# Mutating a nanobody against a bacterial DUF559 protein

The target is a bacterial protein containing a DUF559 domain, and the binder is a nanobody, numbered sequentially along its chain.

Target: MANEDEISRQTREMLIENARRMRKTPTAAEALLWELLRAKQLMGFKFRRQHIIRTFIVDFYCPACKLVVEIDGPIHKRQMDYDREREANLCAMGYQILRFSNQAVINDIGDVISKISSALFKIWVAKIS

Starting nanobody: QVQLQESGGGLVQAGGSLRLSCAASAATFRSYGMGWYRQAPGKERAAAAAAIFGDYTEAADSVKGRFTISRDNAKNTVYLQMNSLKPEDTAVYYCAARRADNLDLAYWGQGTQVTVSS

Computed backbone of the complex, before any changes:
């Protein structure tokens, strides 16, 4: 098991500061989605925004479901390689990831919420055993 | 502790209807997602039939349009209305309660048998 104490103090402090900055300066899509997720509004599930998972900062995170929700901006080739590696690491740690474009959030928020709700429901029912 | 008590099961002919009830201790209703699960004969696991979280409801694809989950806040009771019943709906039906903030803690009723004859 990788020990949290093995992450350098400088790296941890940088992640914390970056997450704080991102929470203070959300994109329009992030702000819109947060207004619908905050305060356990969606099915009673708690979400956190700009949450640190090991060395990654994720846009939105539901701890109870290990569900990550990401809003993707424009993608360049270099960003695609990073995103692929990041997604592979998160999946290996047992997180489920939903991705939405900025346009889907801004223009079709009802569909975004419906898909998040369906994912939460499926995770909830799978916890039978 | 949360206590759940199912009722309303029984024997019914195909095409018929039943309404299952799940009475919960008074403290449970506001803080929990509630659901109905069923375990068919020979299956090693129960499968979700329907669930309700606040105002959100969903039914499994196999029973959509036939089963409706609802609740009565005043009676701390969740209902499963089962219409157009088929022999494949034969199962032990369990009520379950689970908090959204802790999915590892689930409370279950004792189960009620539903048998649908052809």
């Amino acid at each position: 098991m990788a020990n949290e104490d093995e992450i350098s103090r400088q790296t941890r402090e940088m992640l914390i500061e970056n997450a704080r900055r991102m929470r203070k300066t959300p994109t329009a899509a992030e702000a819109l989605l947060w207004e619908l997720l905050r305060a356990k509004q969606l099915m009673g599930f708690k979400f956190r925004r700009q949450h640190i998972i090991r060395t990654f900062i994720v846009d939105f995170y539901c701890p109870a479901c290990k569900l990550v929700v990401e809003i993707d901006g424009p993608i360049h080739k270099r960003q695609m390689d990073y995103d692929r590696e990041r997604e592979a690491n998160l999946c290996a740690m047992g997180y489920q990831i939903l991705r939405f474009s900025n346009q889907a959030v801004i223009n079709d928020i009802g569909d975004v919420i419906s898909k998040i709700s369906s994912a939460l429901f499926k995770i909830w029912v799978a916890k039978i055993s | 502790q949360v206590q759940l008590q199912e009722s309303g099961g029984g024997l019914v002919q195909a095409g018929g209807s039943l309404r299952l009830s799940c009475a919960a201790s008074a403290a449970t209703f506001r803080s929990y997602g509630m659901g109905w699960y069923r375990q068919a004969p020979g299956k090693e696991r129960a499968a979700a039939a329907a669930a309700i979280f606040g105002d959100y409801t969903e039914a499994a694809d196999s029973v959509k349009g036939r089963f409706t989950i609802s609740r009565d806040n005043a009676k701390n009771t969740v209902y499963l209305q089962m219409n157009s019943l088929k022999p494949e709906d034969t199962a032990v039906y369990y009520c379950a309660a689970r908090r959204a903030d802790n999915l590892d803690l689930a409370y279950w009723g004792q189960g009620t048998q539903v048998t649908v004859s052809s």

The target's site combines a loop (Met43 to Phe45), helical Ala64 and Cys65, a helix running through Ser117, Phe121, Trp124 and Val125, and the tail from Lys127 to Ser129.

All structures and mutation effects here are computed, not measured. Each round mutates the reference, the best design so far. Mutated residues belong to the binder, and their partners to the target.

## Round 1: Arg98Val

Problem: Arg98 in CDR3 lies against Trp124 and Lys127, hydrogen-bonding to the Trp124 backbone. Does Arg98Val leave predicted binding intact?

Solution: Yes, essentially untouched, and the reference stays. Valine contacts Trp124 and Ile128, so nonpolar contact may offset the lost hydrogen bond.

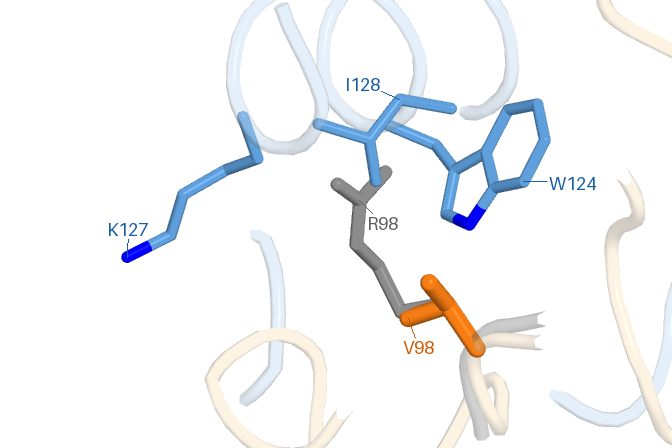
Arg98Val beside Trp124, Lys127 and Ile128, with the old side chain gray, the new one orange and target residues blue. Only one of the repeated predictions is pictured each time, with dashes for its possible hydrogen bonds; the text goes by what most predictions agree on, which may be fewer bonds.

## Round 2: Leu103Ile

Problem: Leu103 in CDR3 nestles among Phe45, Ala64, Trp124 and Lys127. Characterise the predicted outcome of Leu103Ile.

Solution: Improved binding is predicted, making this the reference. Isoleucine keeps those partners and adds Cys65, while binder Arg98 gains a hydrogen bond to the Ile128 backbone. Branching nearer the backbone probably suits this largely hydrophobic pocket.

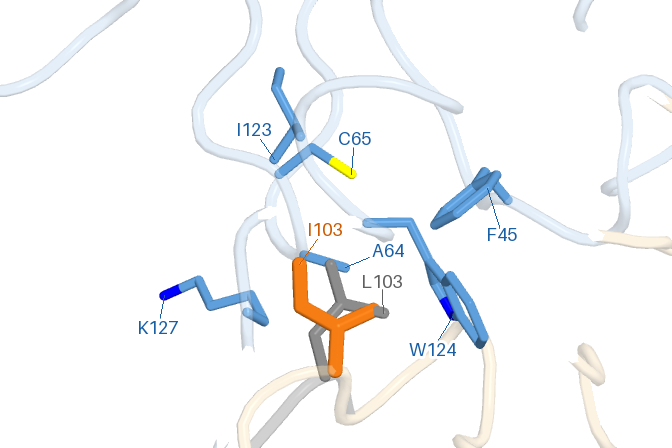
Leu103Ile among Phe45, Ala64, Cys65 and Trp124.

## Round 3: Arg98Tyr and Asp104His

Problem: Arg98 hydrogen-bonds to the backbone of Trp124, Lys127 and Ile128, and Asp104 in CDR3 forms a salt bridge with Lys127. Give me a call on Arg98Tyr with Asp104His: keep, cut, or indifferent?

Solution: Cut; predicted binding worsens greatly, and no reliable pose emerges. Removing both polar links to the tail may be responsible, though their shares cannot be separated.

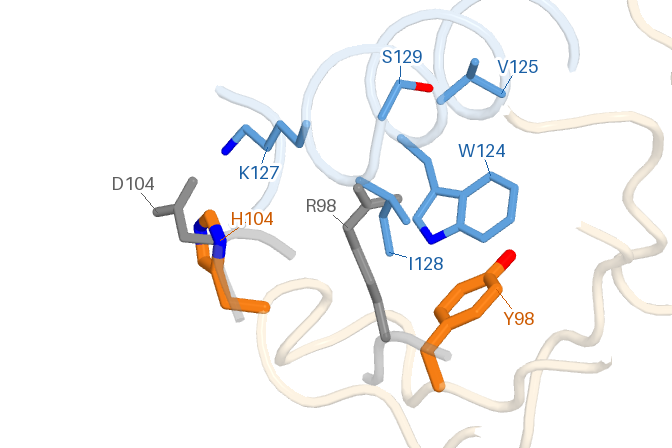
Arg98Tyr and Asp104His near Trp124, Lys127 and Ile128.

## Round 4: Gly35Tyr

Problem: Gly35 in CDR1 just grazes Trp124. Does Gly35Tyr reduce the binder's predicted affinity?

Solution: Yes, sharply, so glycine stays. The variant cannot be placed with confidence, perhaps because a large ring takes space that Trp124 needs.

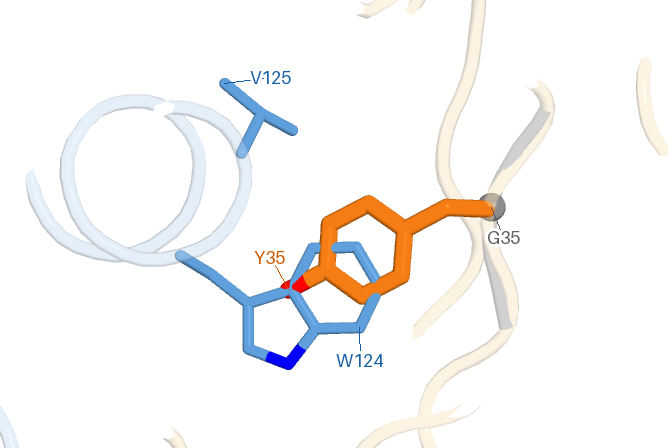
Gly35Tyr laid onto the earlier pose, beside Trp124 and Val125.

## Round 5: Tyr56Asn and Glu58Leu

Problem: In CDR2, Tyr56 rests against Met43 and Ser117, and Glu58 against Phe121. Do Tyr56Asn and Glu58Leu loosen the modelled hold on the target?

Solution: Yes, the modelled hold is reduced, and both are dropped. The new residues and binder Phe53 all meet Phe121, but binder Tyr37 loses Trp124 and binder Ala48 loses Val125. Those framework losses may matter, though neither mutation is isolated.

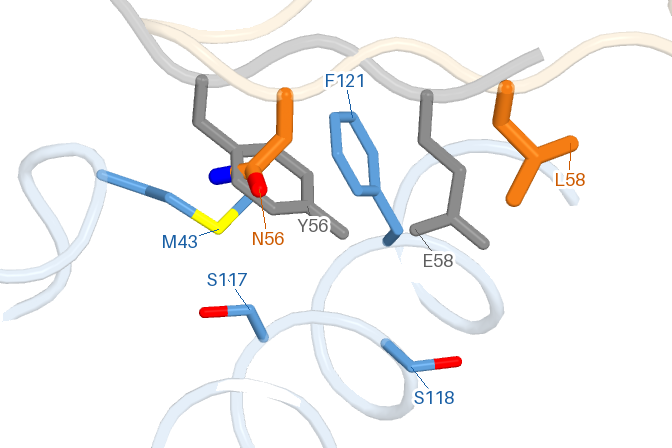
Tyr56Asn and Glu58Leu near Met43, Ser117 and Phe121.

## Round 6: Tyr56Glu

Problem: Tyr56 spans Met43 and Ser117. Does Tyr56Glu leave predicted binding intact?

Solution: Yes, it is about level, so the reference stands. Glutamate and binder Phe53 meet Phe121, and binder Tyr37 hydrogen-bonds to the Ile128 backbone. These gains may balance the contacts with Trp124 and Val125 lost elsewhere.

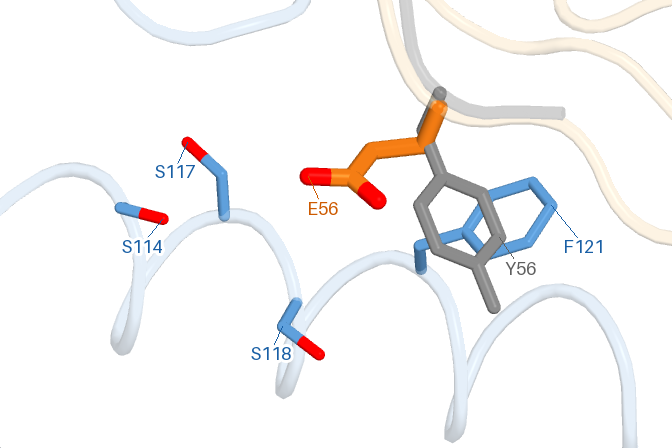
Tyr56Glu near Ser117 and Phe121, with the old binder laid onto the new pose.

## Round 7: Ala50Ser and Phe53Trp

Problem: In CDR2, Ala50 has no lasting target contact, while Phe53 touches Met43, Phe45 and Trp124. Characterise the predicted outcome of Ala50Ser with Phe53Trp.

Solution: Impaired binding is predicted, and neither is kept. Tryptophan retains those partners and hydrogen-bonds to the Met43 backbone, serine stays clear of the target, and binder Arg98 loses its Ile128 bond. The contacts do not clearly explain the decline.

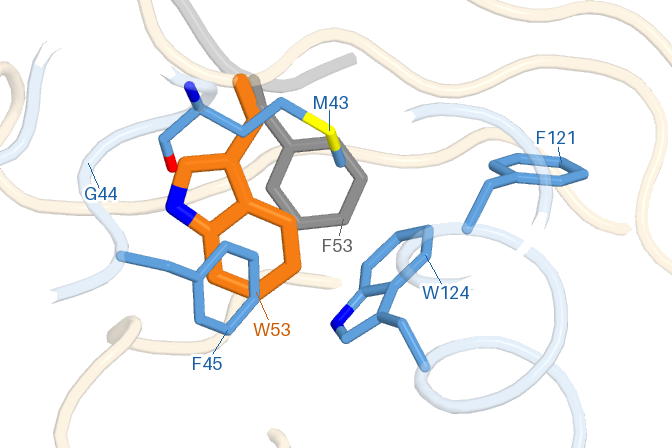
Phe53Trp beside Met43, Phe45 and Trp124.

## Round 8: Ala100Asn and Ile103Phe

Problem: Ala100 in CDR3 touches Gly44 and Phe45, and Ile103 occupies the pocket between Phe45 and Trp124. Keep, cut, or indifferent on Ala100Asn with Ile103Phe?

Solution: Keep; predicted binding improves, giving a new reference. Asparagine adds a hydrogen bond to the Met43 backbone, phenylalanine retains isoleucine's partners, and binder Glu58 reaches Ser118. An amide plausibly suits the loop's exposed backbone, but the credit belongs to the pair.

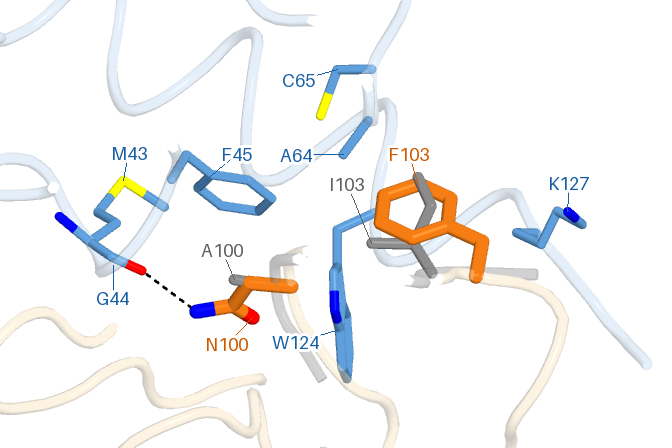
Ala100Asn and Ile103Phe near Met43, Gly44, Phe45 and Trp124.

## Round 9: Glu58His and Ala106Tyr

Problem: Glu58 hydrogen-bonds to Ser118 and leans on Phe121, while Ala106 in CDR3 has no regular partner. Do Glu58His and Ala106Tyr reduce predicted affinity?

Solution: Yes, severely, and both are discarded. No dependable pose is found. Either losing the Ser118 bond or crowding CDR3 with a ring could be the cause.

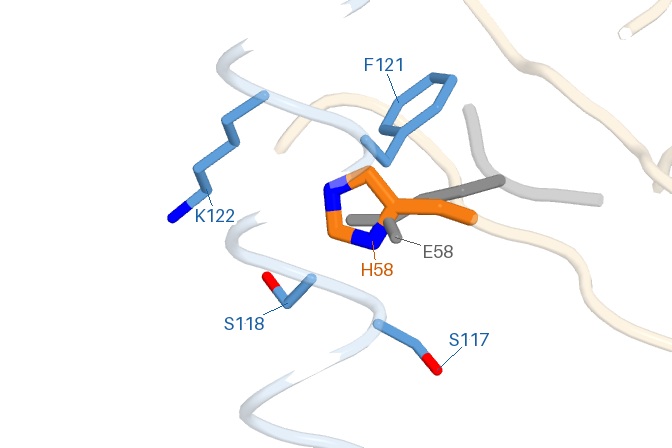
Glu58His beside Ser118 and Phe121.

## Round 10: Arg98Asp

Problem: Arg98 lies along Trp124 and Lys127, hydrogen-bonding to their backbone. Does Arg98Asp loosen the modelled hold?

Solution: Yes, the modelled hold is greatly reduced, so arginine stays. Aspartate hydrogen-bonds to Trp124 but loses Lys127, the pose shifts, and binder Tyr37 and Ala48 leave Val125. Since valine is tolerated in round 1, the likely trouble is a short, charged group against Trp124's ring.

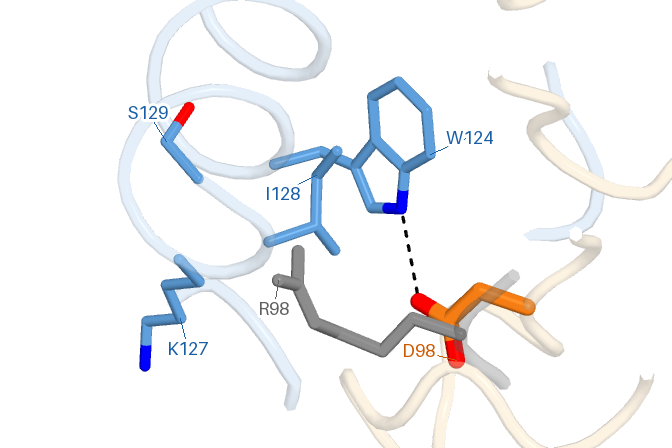
Arg98Asp near Trp124, Lys127 and Ile128.

## Round 11: Arg98Tyr and Phe103Gln

Problem: Arg98 and Phe103 both touch Trp124 and Lys127, and Phe103 also meets Phe45, Ala64 and Cys65. Does Arg98Tyr with Phe103Gln leave predicted binding intact?

Solution: No, it impairs it badly, leaving no trustworthy pose, and the pair is dropped. Polar glutamine probably suits the pocket poorly, but Arg98Tyr also features in round 3's decline and could suffice.

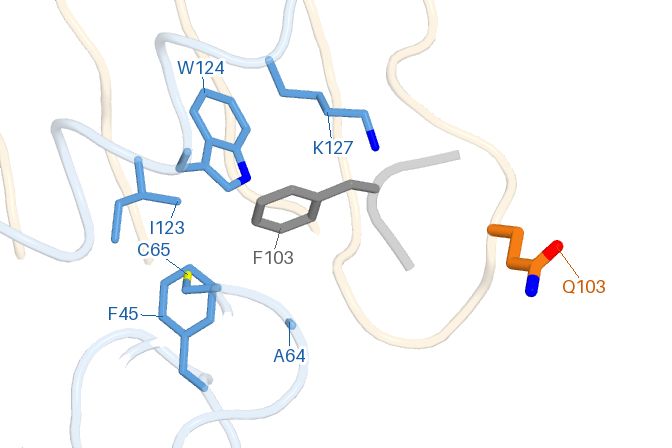
Phe103Gln laid onto the earlier pose, among Phe45, Ala64, Cys65 and Trp124.

## Round 12: Asp101Leu

Problem: Asp101 in CDR3 only brushes Ala64. Characterise the predicted outcome of Asp101Leu.

Solution: Heavily impaired binding is predicted, with no settled pose, so aspartate remains. Such faint contact cannot explain this; aspartate may help shape the CDR3 loop.

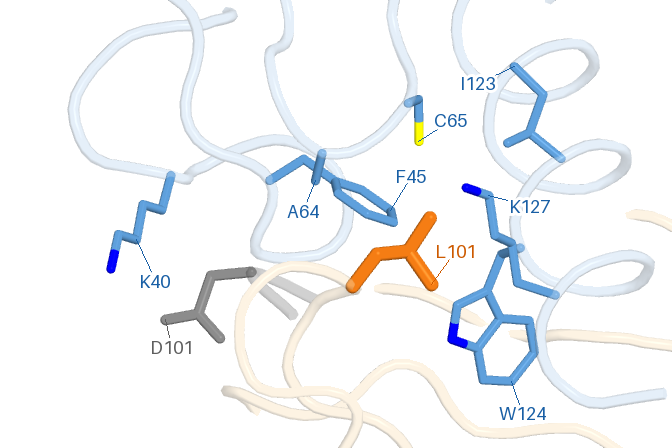
Asp101Leu near Lys40, Phe45 and Ala64.

## Round 13: Asp104Phe

Problem: In this reference, Asp104 makes no consistent target contact. What is the call on Asp104Phe: keep, cut, or indifferent?

Solution: Cut; predicted binding worsens drastically, and the pose becomes uncertain. The salt bridge in an earlier reference suggests that negative charge near Lys127 helps even without steady contact.

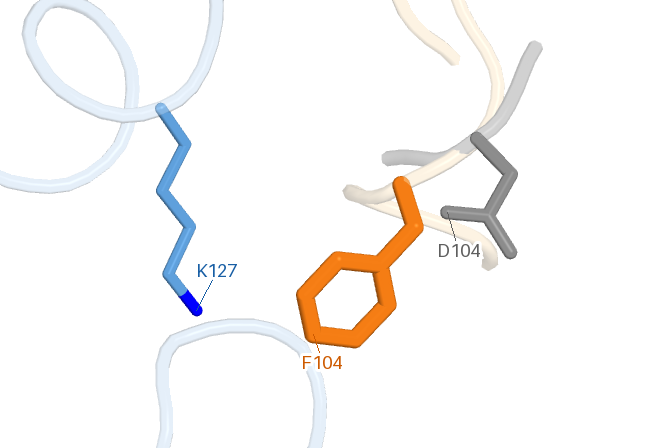
Asp104Phe near Lys127.

## Round 14: Asn100Pro

Problem: Asn100 touches Gly44 and Phe45 and hydrogen-bonds to the Met43 backbone. Does Asn100Pro reduce predicted affinity?

Solution: Yes, steeply, and it is rejected. Proline touches Gly44 and Phe45 without the hydrogen bond. Binder Asp101 gains a salt bridge with Lys40, but CDR2 loses contacts with Phe45, Ser118 and Trp124. Alanine also lacks that bond, so proline's rigidity may add to the cost.

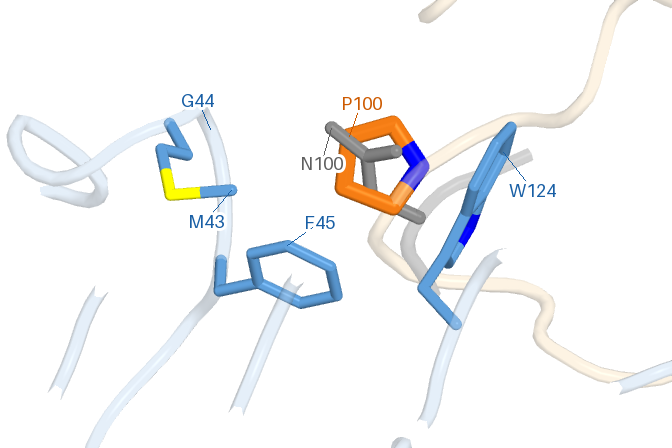
Asn100Pro beside Met43, Gly44 and Phe45.

## Round 15: Asn100His

Problem: Asn100 sits against the target loop from Met43 to Phe45. Does Asn100His loosen the modelled hold?

Solution: Yes, the modelled hold is much weaker, so asparagine stays. Histidine hydrogen-bonds to the Gly44 backbone and loses Phe45, while binder Tyr37 trades Val125 for Trp124 and binder Glu58 loses its Ser118 bond. The bulkier ring may nudge the binder out of place.

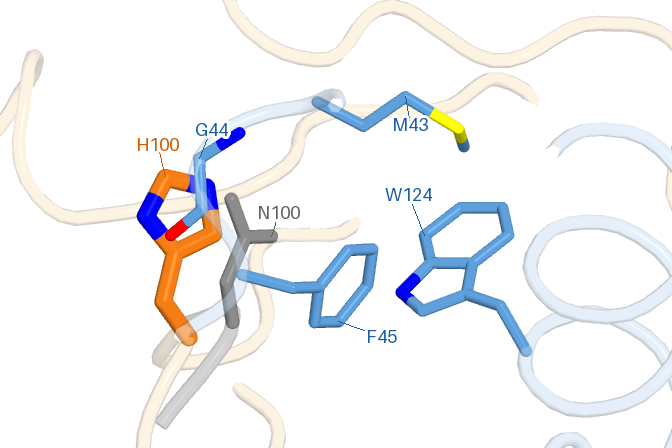
Asn100His beside Met43, Gly44 and Phe45.

## Round 16: Phe103Ile and Leu105Thr

Problem: Phe103 fills the pocket of Phe45, Ala64, Cys65, Trp124 and Lys127, while Leu105 in CDR3 has no stable partner. Does Phe103Ile with Leu105Thr leave predicted binding intact?

Solution: Yes, and it improves it greatly, making this the reference. Isoleucine keeps the same partners and threonine finds none, but binder Tyr37 regains Trp124 and binder Asn100 hydrogen-bonds to the Gly44 backbone. CDR3 may settle better, through either mutation or both.

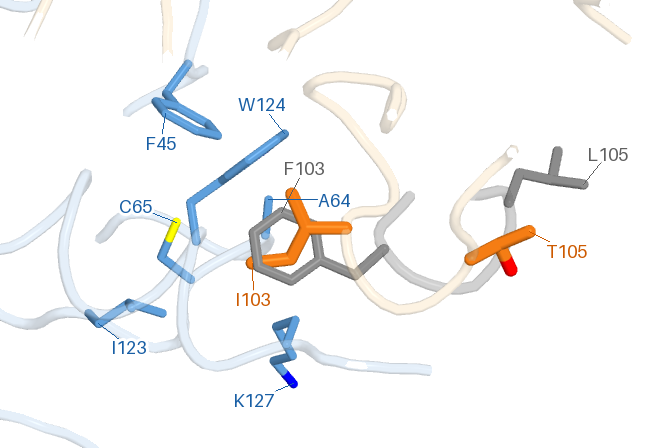
Phe103Ile and Leu105Thr, shown with Phe45, Ala64, Cys65 and Trp124.

## Round 17: Tyr56Ser

Problem: Tyr56 still lies against Met43 and Ser117. Characterise the predicted outcome of Tyr56Ser.

Solution: Strongly impaired binding is predicted, so tyrosine stays. Serine scarcely reaches Met43, and the hydrogen bonds from binder Glu58 to Ser118 and binder Asn100 to Gly44 disappear. Unlike glutamate, tolerated on an earlier reference, serine may be too short to find compensating contact.

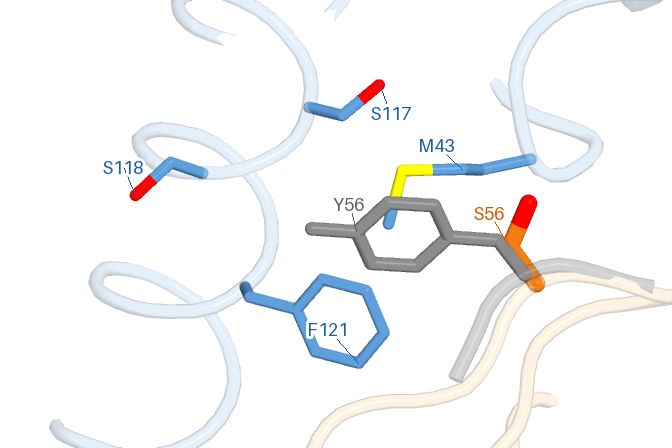
Tyr56Ser near Met43, Ser117 and Phe121.

## What the target wants

The best design comes from round 16 and carries Ala100Asn, Leu103Ile and Leu105Thr. Its interface is modelled with confidence, and its predicted binding far exceeds the start's.

Final nanobody: QVQLQESGGGLVQAGGSLRLSCAASAATFRSYGMGWYRQAPGKERAAAAAAIFGDYTEAADSVKGRFTISRDNAKNTVYLQMNSLKPEDTAVYYCAARRNDNIDTAYWGQGTQVTVSS

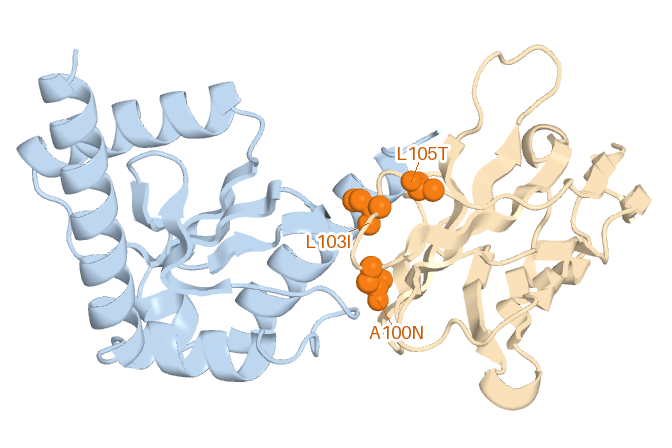
The final complex, with the target pale blue, the binder pale orange and side chains that differ from the start as orange spheres.

The predictions favor a largely nonpolar surface around the target's Phe121, Trp124 and Val125, supplied by binder Tyr37, Ala48, Ala51 and Phe53, with Gly35 leaving room. In CDR3, they favor hydrophobic isoleucine at 103 for the pocket beside Phe45 and a compact amide at 100 for the target loop's backbone. Thr105 accompanies the large gain but is never tested alone.

At the edges, they favor binder Arg98 bonding to the backbone of Trp124 and Lys127, Asp104 pairing with Lys127, Glu58 bonding to Ser118, and a side chain with reach at 56. Valine at 98 and glutamate at 56 are neutral on earlier references.

They disfavor bulk at binder position 35, serine at 56, aspartate at 98, proline or histidine at 100, and hydrophobic replacements for Asp101 or Asp104, even where those aspartates show little contact with the target.